The starting design was a 73-residue minibinder directed against the ATP synthase epsilon chain from Pirellulaceae.

Starting design: PSEGKRQLLTQLNAVEKLIKAVSKYDVVNPDVVKEFYDFFRLVESLDEINDGHKARFHSILMKVLAAFGEAMQ

Target: MPSIQCIVVTPEKTALETTADFISLPLADGEMGIGENHAPMIGRLGYGEMRFRSSGQTQKLYIDGGFVQIANNEVTILTGKAIPCDEINLEQAEKQLEEASKAVAPTAELAAIKTRNIEQARAQIRSAKQAR

Predicted complex (target, then binder):
């Protein structure tokens, strides 16, 4: 019986509200697996695929950075974007990578935005291909 | 409560969990936290939620993510 309560919130909506027996998250510094009774923590999310197993089925959700908080068998994720990996438009993501790569970034602030946009596009492409 | 209010309260509770978890780090922006709690209290007092309230939540969450993202780099 799944025992982990999982909620994913974006600025637009609650993207996911479910129970799971296992969750895998793309932290900024590496992939982390979460089972029942995981120790309390807060972590920074990277860009990539979240996986969760519920009712015998594994589902994949692209996470676009943000934060995770774990406590008392509850996993709370705040992210700027959450998309089922099989709903990512691969052609659109590849076009976005090309356009982000061409962006002119004459300041440190613009360069950081360019780098982030490239990393996000690459992560969406990878997540979409792994869902297929 | 209405479905719109229930959904927004669920989102606000999720943000509050993050704020409480990071409060022991030197990353808390007091202006953002105050704006969040003022809005949370407002939503609790309402019977119904409109698109303006959803837009305010969007703005607040973007501020929270930015403020904590910079501090926790």
């Amino acid at each position: 019986m799944p025992s982990i309560q999982c909620i994913v919130v974006t600025p637009e909506k609650t993207a996911l509200e479910t129970t799971a027996d296992f969750i895998s998250l793309p932290l900024a510094d590496g992939e982390m697996g979460i089972g029942e009774n995981h120790a309390p923590m807060i972590g920074r999310l990277g860009y990539g695929e979240m996986r969760f197993r519920s009712s015998g089925q594994t589902q994949k959700l692209y996470i676009d950075g943000g934060f995770v908080q774990i406590a008392n068998n509850e996993v709370t994720i705040l992210t700027g974007k959450a998309i089922p990996c099989d709903e990512i438009n691969l052609e659109q993501a590849e076009k976005q990578l090309e356009e982000a790569s061409k962006a002119v970034a004459p300041t440190a602030e613009l360069a950081a935005i360019k780098t982030r946009n490239i990393e996000q596009a690459r992560a969406q492409i990878r997540s979409a291909k792994q869902a297929r | 409560p209405s479905e719109g209010k229930r959904q927004l309260l669920t989102q606000l509770n999720a943000v509050e969990k993050l704020i409480k978890a990071v409060s022991k780090y030197d990353v808390v922006n007091p202006d953002v936290v105050k704006e969040f709690y003022d809005f949370f209290r407002l939503v609790e007092s309402l019977d119904e939620i409109n698109d303006g309230h959803k837009a305010r939540f969007h703005s607040i969450l973007m501020k929270v993510l930015a403020a904590f993202g910079e501090a926790m780099q």

All structures and binding outcomes described here were predicted computationally, and none was measured.

The binder laid helices 1 and 3 across the target's strands and an adjoining loop. From helix 1, Gln11, Ala14, Val15, Leu18, Ala21 and Tyr25 together covered target Val9, Lys13, Ile42, Phe67 and Leu78, while Lys17 paired with target Glu74. From helix 3, Phe57, His58, Leu61 and Met62 gathered around target Pro11 in the loop, and Leu65, Phe68 and Met72 met target Phe67.

## F57D

Binder Phe57, which rested against target Val9 and Pro11, was changed to aspartate. Predicted binding was greatly reduced, and the variant could not be placed on the target with confidence. The mutation probably removed useful hydrophobic contact while putting a charge beside nonpolar residues.

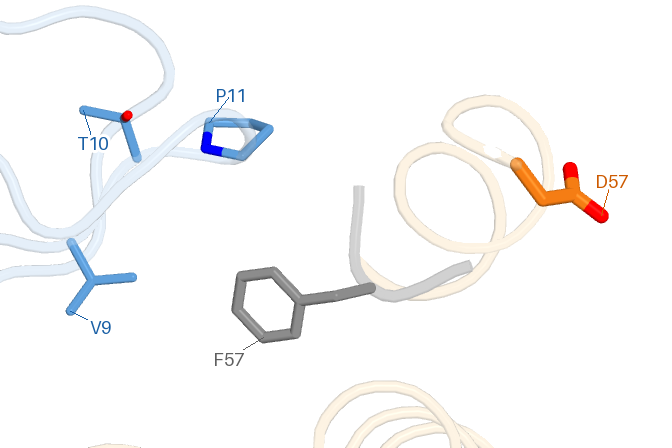
F57D laid onto the earlier pose, with the old side chain in gray, the new one in orange, and target Val9, Thr10 and Pro11 in blue. Only one of the repeated predictions is pictured each time, with dashes for its possible hydrogen bonds; the text follows the consensus of the predictions, so the two can differ.

## G69P

Proline replaced binder Gly69, a helix 3 residue that only grazed target Arg44 and Phe67. This variant was expected to be a much weaker binder than the start. No reliable pose emerged, possibly because proline, which lacks a backbone amide hydrogen, disrupted the helix.

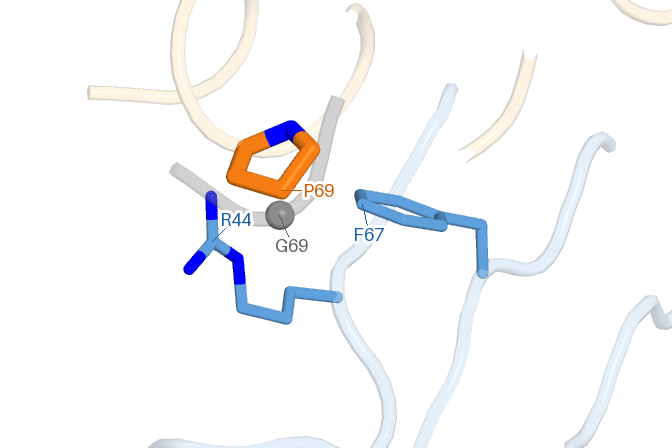
G69P with target Arg44 and Phe67.

## T10S

T10S removed a methyl group from binder Thr10, which lay at the edge of contact with target Ile7, Thr14 and Glu17. Predicted binding was essentially unchanged. The pose shifted and the serine made no lasting contact, suggesting that the methyl group had contributed little.

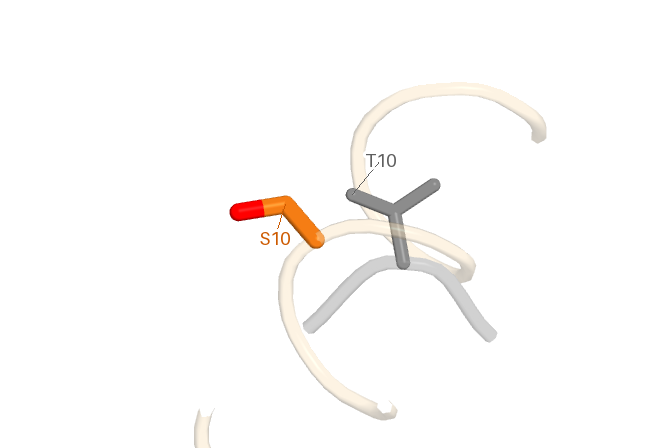
T10S, with the old binder laid onto the new pose and no target residue near enough to draw.

## L65P

Binder Leu65, seated against target Phe67 and Leu78, became proline. The mutation was predicted to weaken binding severely and left no dependable pose. Both the loss of hydrophobic contact and a distortion of helix 3 could have been responsible.

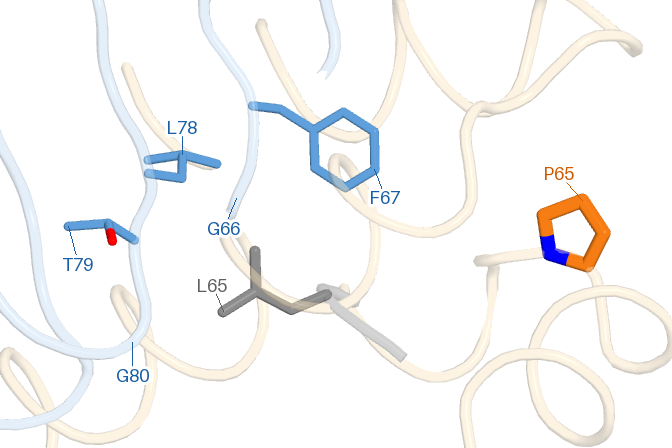
L65P laid onto the earlier pose, near target Gly66, Phe67, Leu78 and Thr79.

## Q11F

Phenylalanine took the place of binder Gln11, which lay against target Val9 and Lys13. Predicted binding was far weaker, and the arrangement of the complex became uncertain. A rigid ring without hydrogen-bonding groups may have suited this spot beside the target loop less well than a flexible, polar side chain.

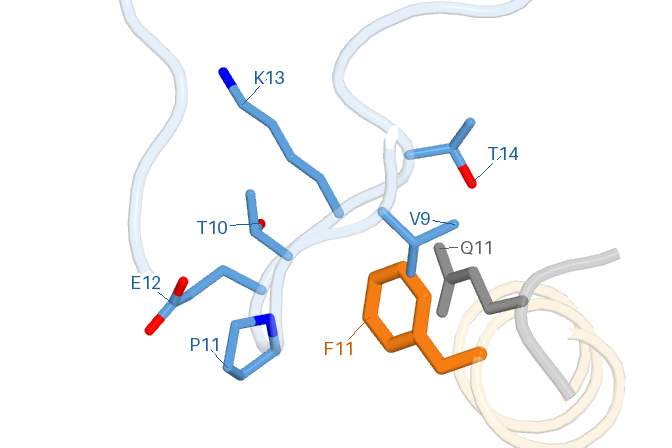
Q11F beside the target segment from Val9 to Thr14.

## Y25K

Y25K put lysine where binder Tyr25 had touched target Ile42. The variant was expected to bind about as well as the start. The pose shifted, the lysine found no steady partner, and binder Leu65 left target Phe67. The tyrosine's contact therefore appeared dispensable.

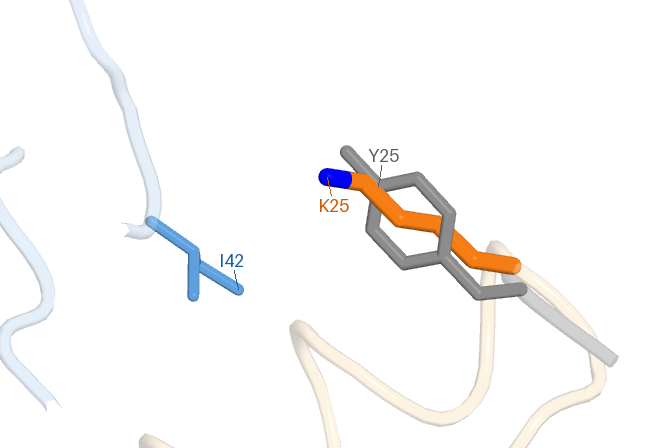
Y25K with target Ile42.

## A14Y

Binder Ala14, in contact with target Val9, was enlarged to tyrosine. This mutation was predicted to diminish binding. The tyrosine touched target Ile7 and Val9 and hydrogen-bonded to Glu17, but binder Phe57 lost its contact with target Val9. The larger side chain may have disturbed the seating of the helices enough to outweigh its new contacts.

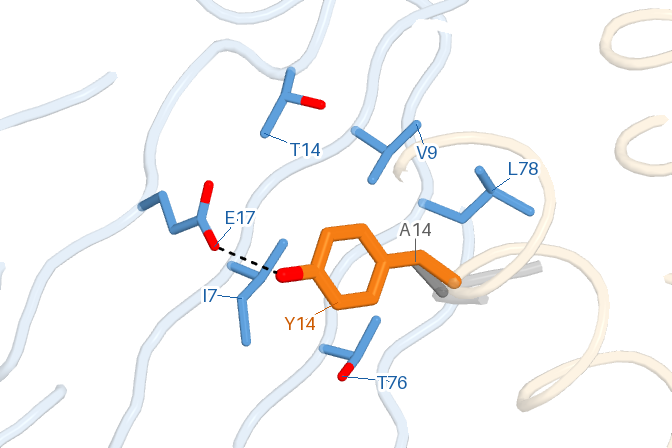
A14Y among target Ile7, Val9, Thr14, Glu17, Thr76 and Leu78.

## V15H

Histidine was substituted for binder Val15, a neighbor of target Leu78. Predicted binding stayed about the same. The binder adopted a different pose in which the histidine had no consistent target contact, so the result said little about how histidine would fit the original site.

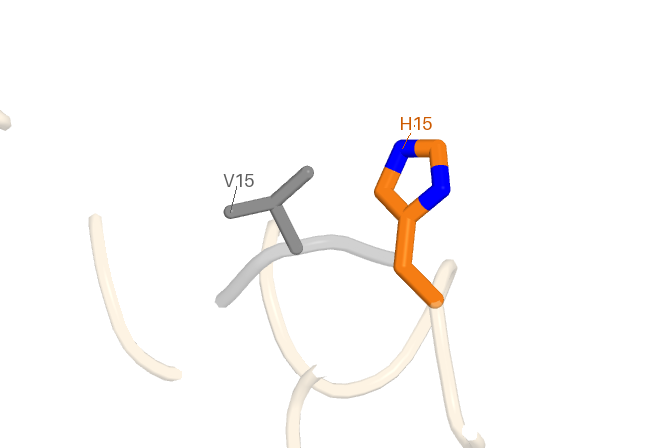
V15H, with the old binder laid onto the new pose and no target residue within drawing range.

## K17R

K17R kept the positive charge of binder Lys17, which formed a salt bridge with target Glu74. It was predicted neither to strengthen nor to weaken binding appreciably. In a shifted pose, the arginine held no stable contact and binder Leu65 separated from target Phe67. The salt bridge seemed to add little, as is common for ion pairs exposed to water.

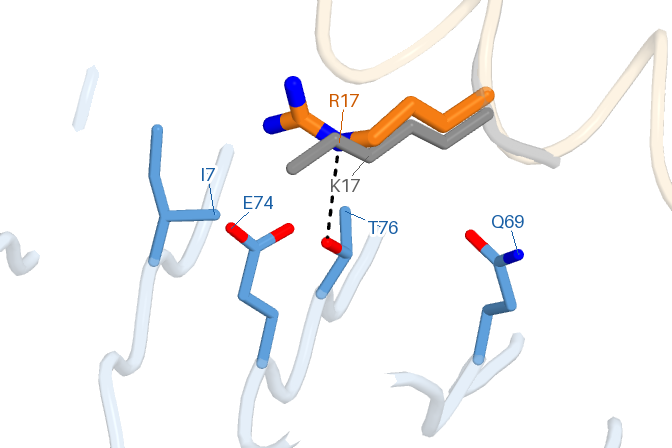
K17R with target Ile7, Gln69, Glu74 and Thr76.

## L18D

Binder Leu18, which leaned on target Phe67 and Leu78, was mutated to aspartate. Predicted binding was about unchanged, and the start remained the best design so far. The aspartate still touched target Leu78, while binder Ala14 reached target Ile7 and binder Met72 reached target Arg44. These additions may have offset the loss of the leucine.

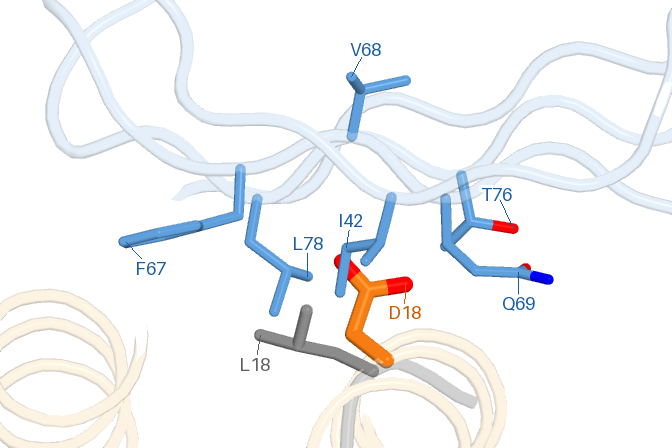
L18D among target Ile42, Phe67, Gln69, Thr76 and Leu78.

## L61Y

Tyrosine replaced binder Leu61, which contacted target Thr10, Pro11 and Leu78. Predicted binding was greatly improved, and this variant became the best design so far.

The tyrosine kept those contacts, extended them to target Val9 and Thr79, and hydrogen-bonded to the backbone of both. Its ring probably filled the site more fully while its hydroxyl anchored it to two strands. Elsewhere, binder Thr10 met target Thr14, and binder Gln11 gained a hydrogen bond to the backbone of target Pro11. Binder Phe57, His58 and Met62 gave up packing against target Val9, Glu12 and Pro11, respectively.

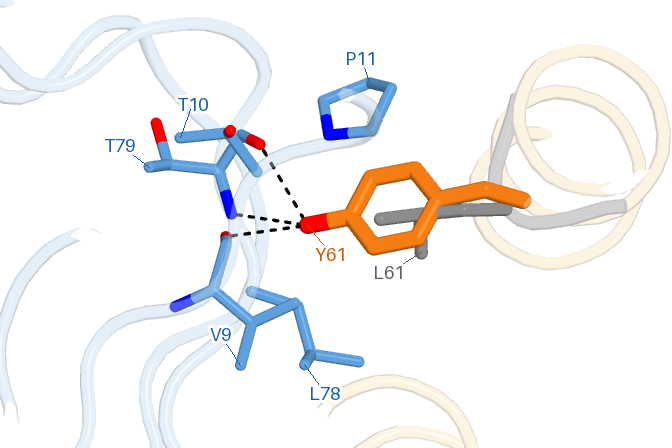
L61Y with target Val9, Thr10, Pro11, Leu78 and Thr79.

## G69Y

In the L61Y design, the backbone of binder Gly69 was hydrogen-bonded to target Arg44. Changing this glycine to tyrosine was predicted to strengthen binding, and the mutation was carried forward. The new side chain lay against target Arg44 and Phe67 and hydrogen-bonded to the backbone of Gly66, while binder Leu18 traded target Phe67 for Thr76. Unlike proline, tyrosine could presumably cover this surface while preserving the helix.

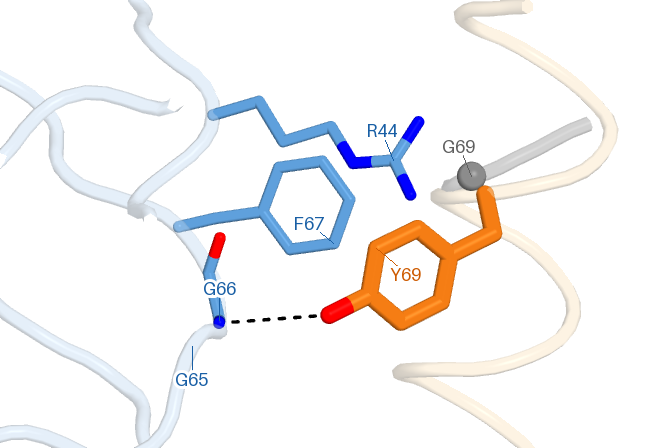
G69Y with target Arg44, Gly65, Gly66 and Phe67.

## D26Y

On the design carrying L61Y and G69Y, tyrosine replaced binder Asp26, a loop residue without a regular target contact. The result was expected to be a stronger binder and became the best design so far. The tyrosine settled on target Ile42, which binder Ala21 no longer touched, and binder Thr10 left target Thr14. An aromatic ring likely suited this hydrophobic spot better than a short, charged side chain.

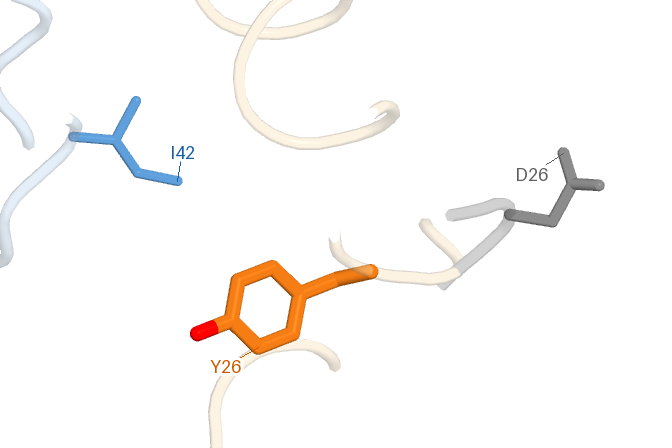
D26Y near target Ile42, with the old binder laid onto the new pose.

## Q11R

Arginine was introduced at binder Gln11, which by now touched target Val9 and Lys13 and hydrogen-bonded to the backbone of target Thr10 and Pro11. Predicted binding was similar to that of the best design so far, and glutamine was retained. The arginine added contact with target Glu12 and lost only the bond to target Thr10. Together with Q11F, this suggested a preference for flexible hydrogen-bond donors here.

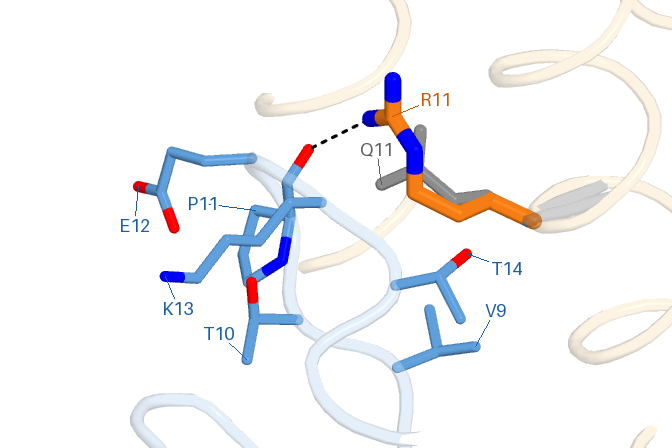
Q11R beside target residues Val9 through Thr14.

## G4E

G4E added a charged side chain at binder Gly4, a helix 1 position with no persistent target contact. Predicted binding was effectively unchanged, and the mutation was not kept. The glutamate also found no partner, consistent with a position outside the interface.

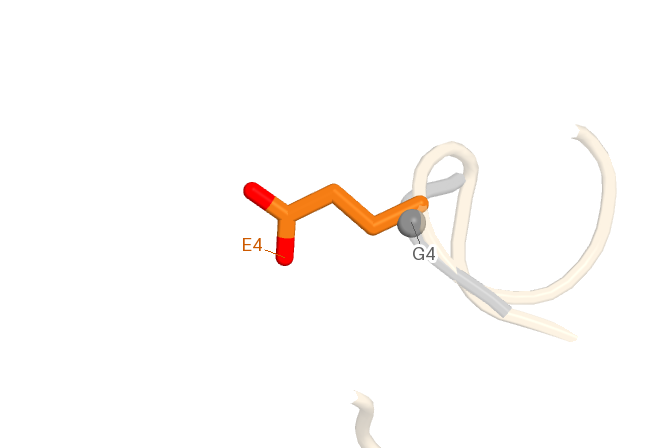
G4E, with no target residue close enough to be shown.

## V15L

Binder Val15, still against target Leu78, was lengthened to leucine. This variant was expected to bind much like the best design so far and did not replace it. The leucine kept the same partner, and binder Ala21 took over from Tyr26 at target Ile42. The added bulk apparently offered no advantage.

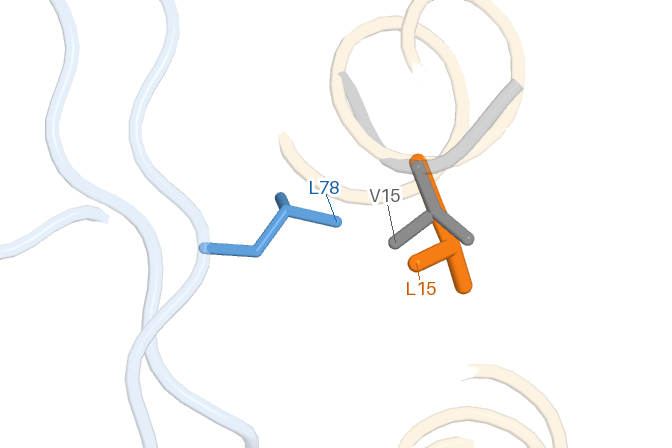
V15L with target Leu78.

## F68L

Leucine replaced binder Phe68, which sat against target Phe67. The mutation left predicted binding about the same and was not carried forward. The leucine maintained the contact, binder Leu18 also reached target Phe67, and binder Ala21 again replaced Tyr26 at target Ile42. Hydrophobic contact seemed sufficient here without an aromatic ring.

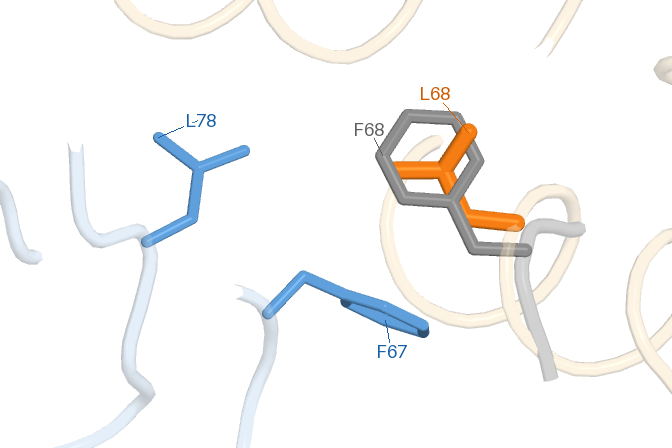
F68L with target Phe67 and Leu78.

## Final design and target preferences

The best design overall carried L61Y, G69Y and D26Y. Its interface was modelled with confidence, and its predicted binding was far stronger than that of the start.

Final design: PSEGKRQLLTQLNAVEKLIKAVSKYYVVNPDVVKEFYDFFRLVESLDEINDGHKARFHSIYMKVLAAFYEAMQ

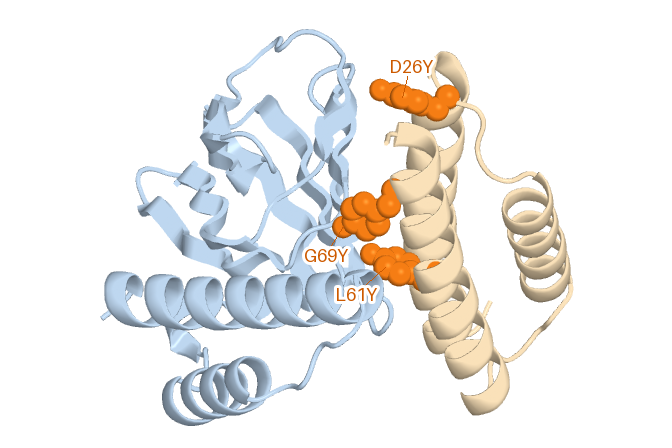
The final complex, with the target in pale blue, the binder in pale orange, and the L61Y, G69Y and D26Y side chains as orange spheres.

The predictions favored a binder that covered target Val9, Pro11, Ile42, Phe67 and Leu78 while hydrogen-bonding to nearby backbone. Tyrosine at binder position 61 did both and gave the largest predicted gain. Tyrosine was also favored at position 69, against target Arg44 and Phe67, and at position 26, against target Ile42. Around these, the predictions supported a hydrophobic residue at binder position 57, a flexible hydrogen-bond donor at 11, a small side chain at 14, and keeping leucine at 65, where only proline was compared.

Binder positions 4, 10, 15, 17, 18, 25 and 68 tolerated the mutations tried without predicted benefit, sometimes with a change of pose. The predictions disfavored proline in helix 3, aspartate at position 57, and bulky aromatic rings at positions 11 and 14.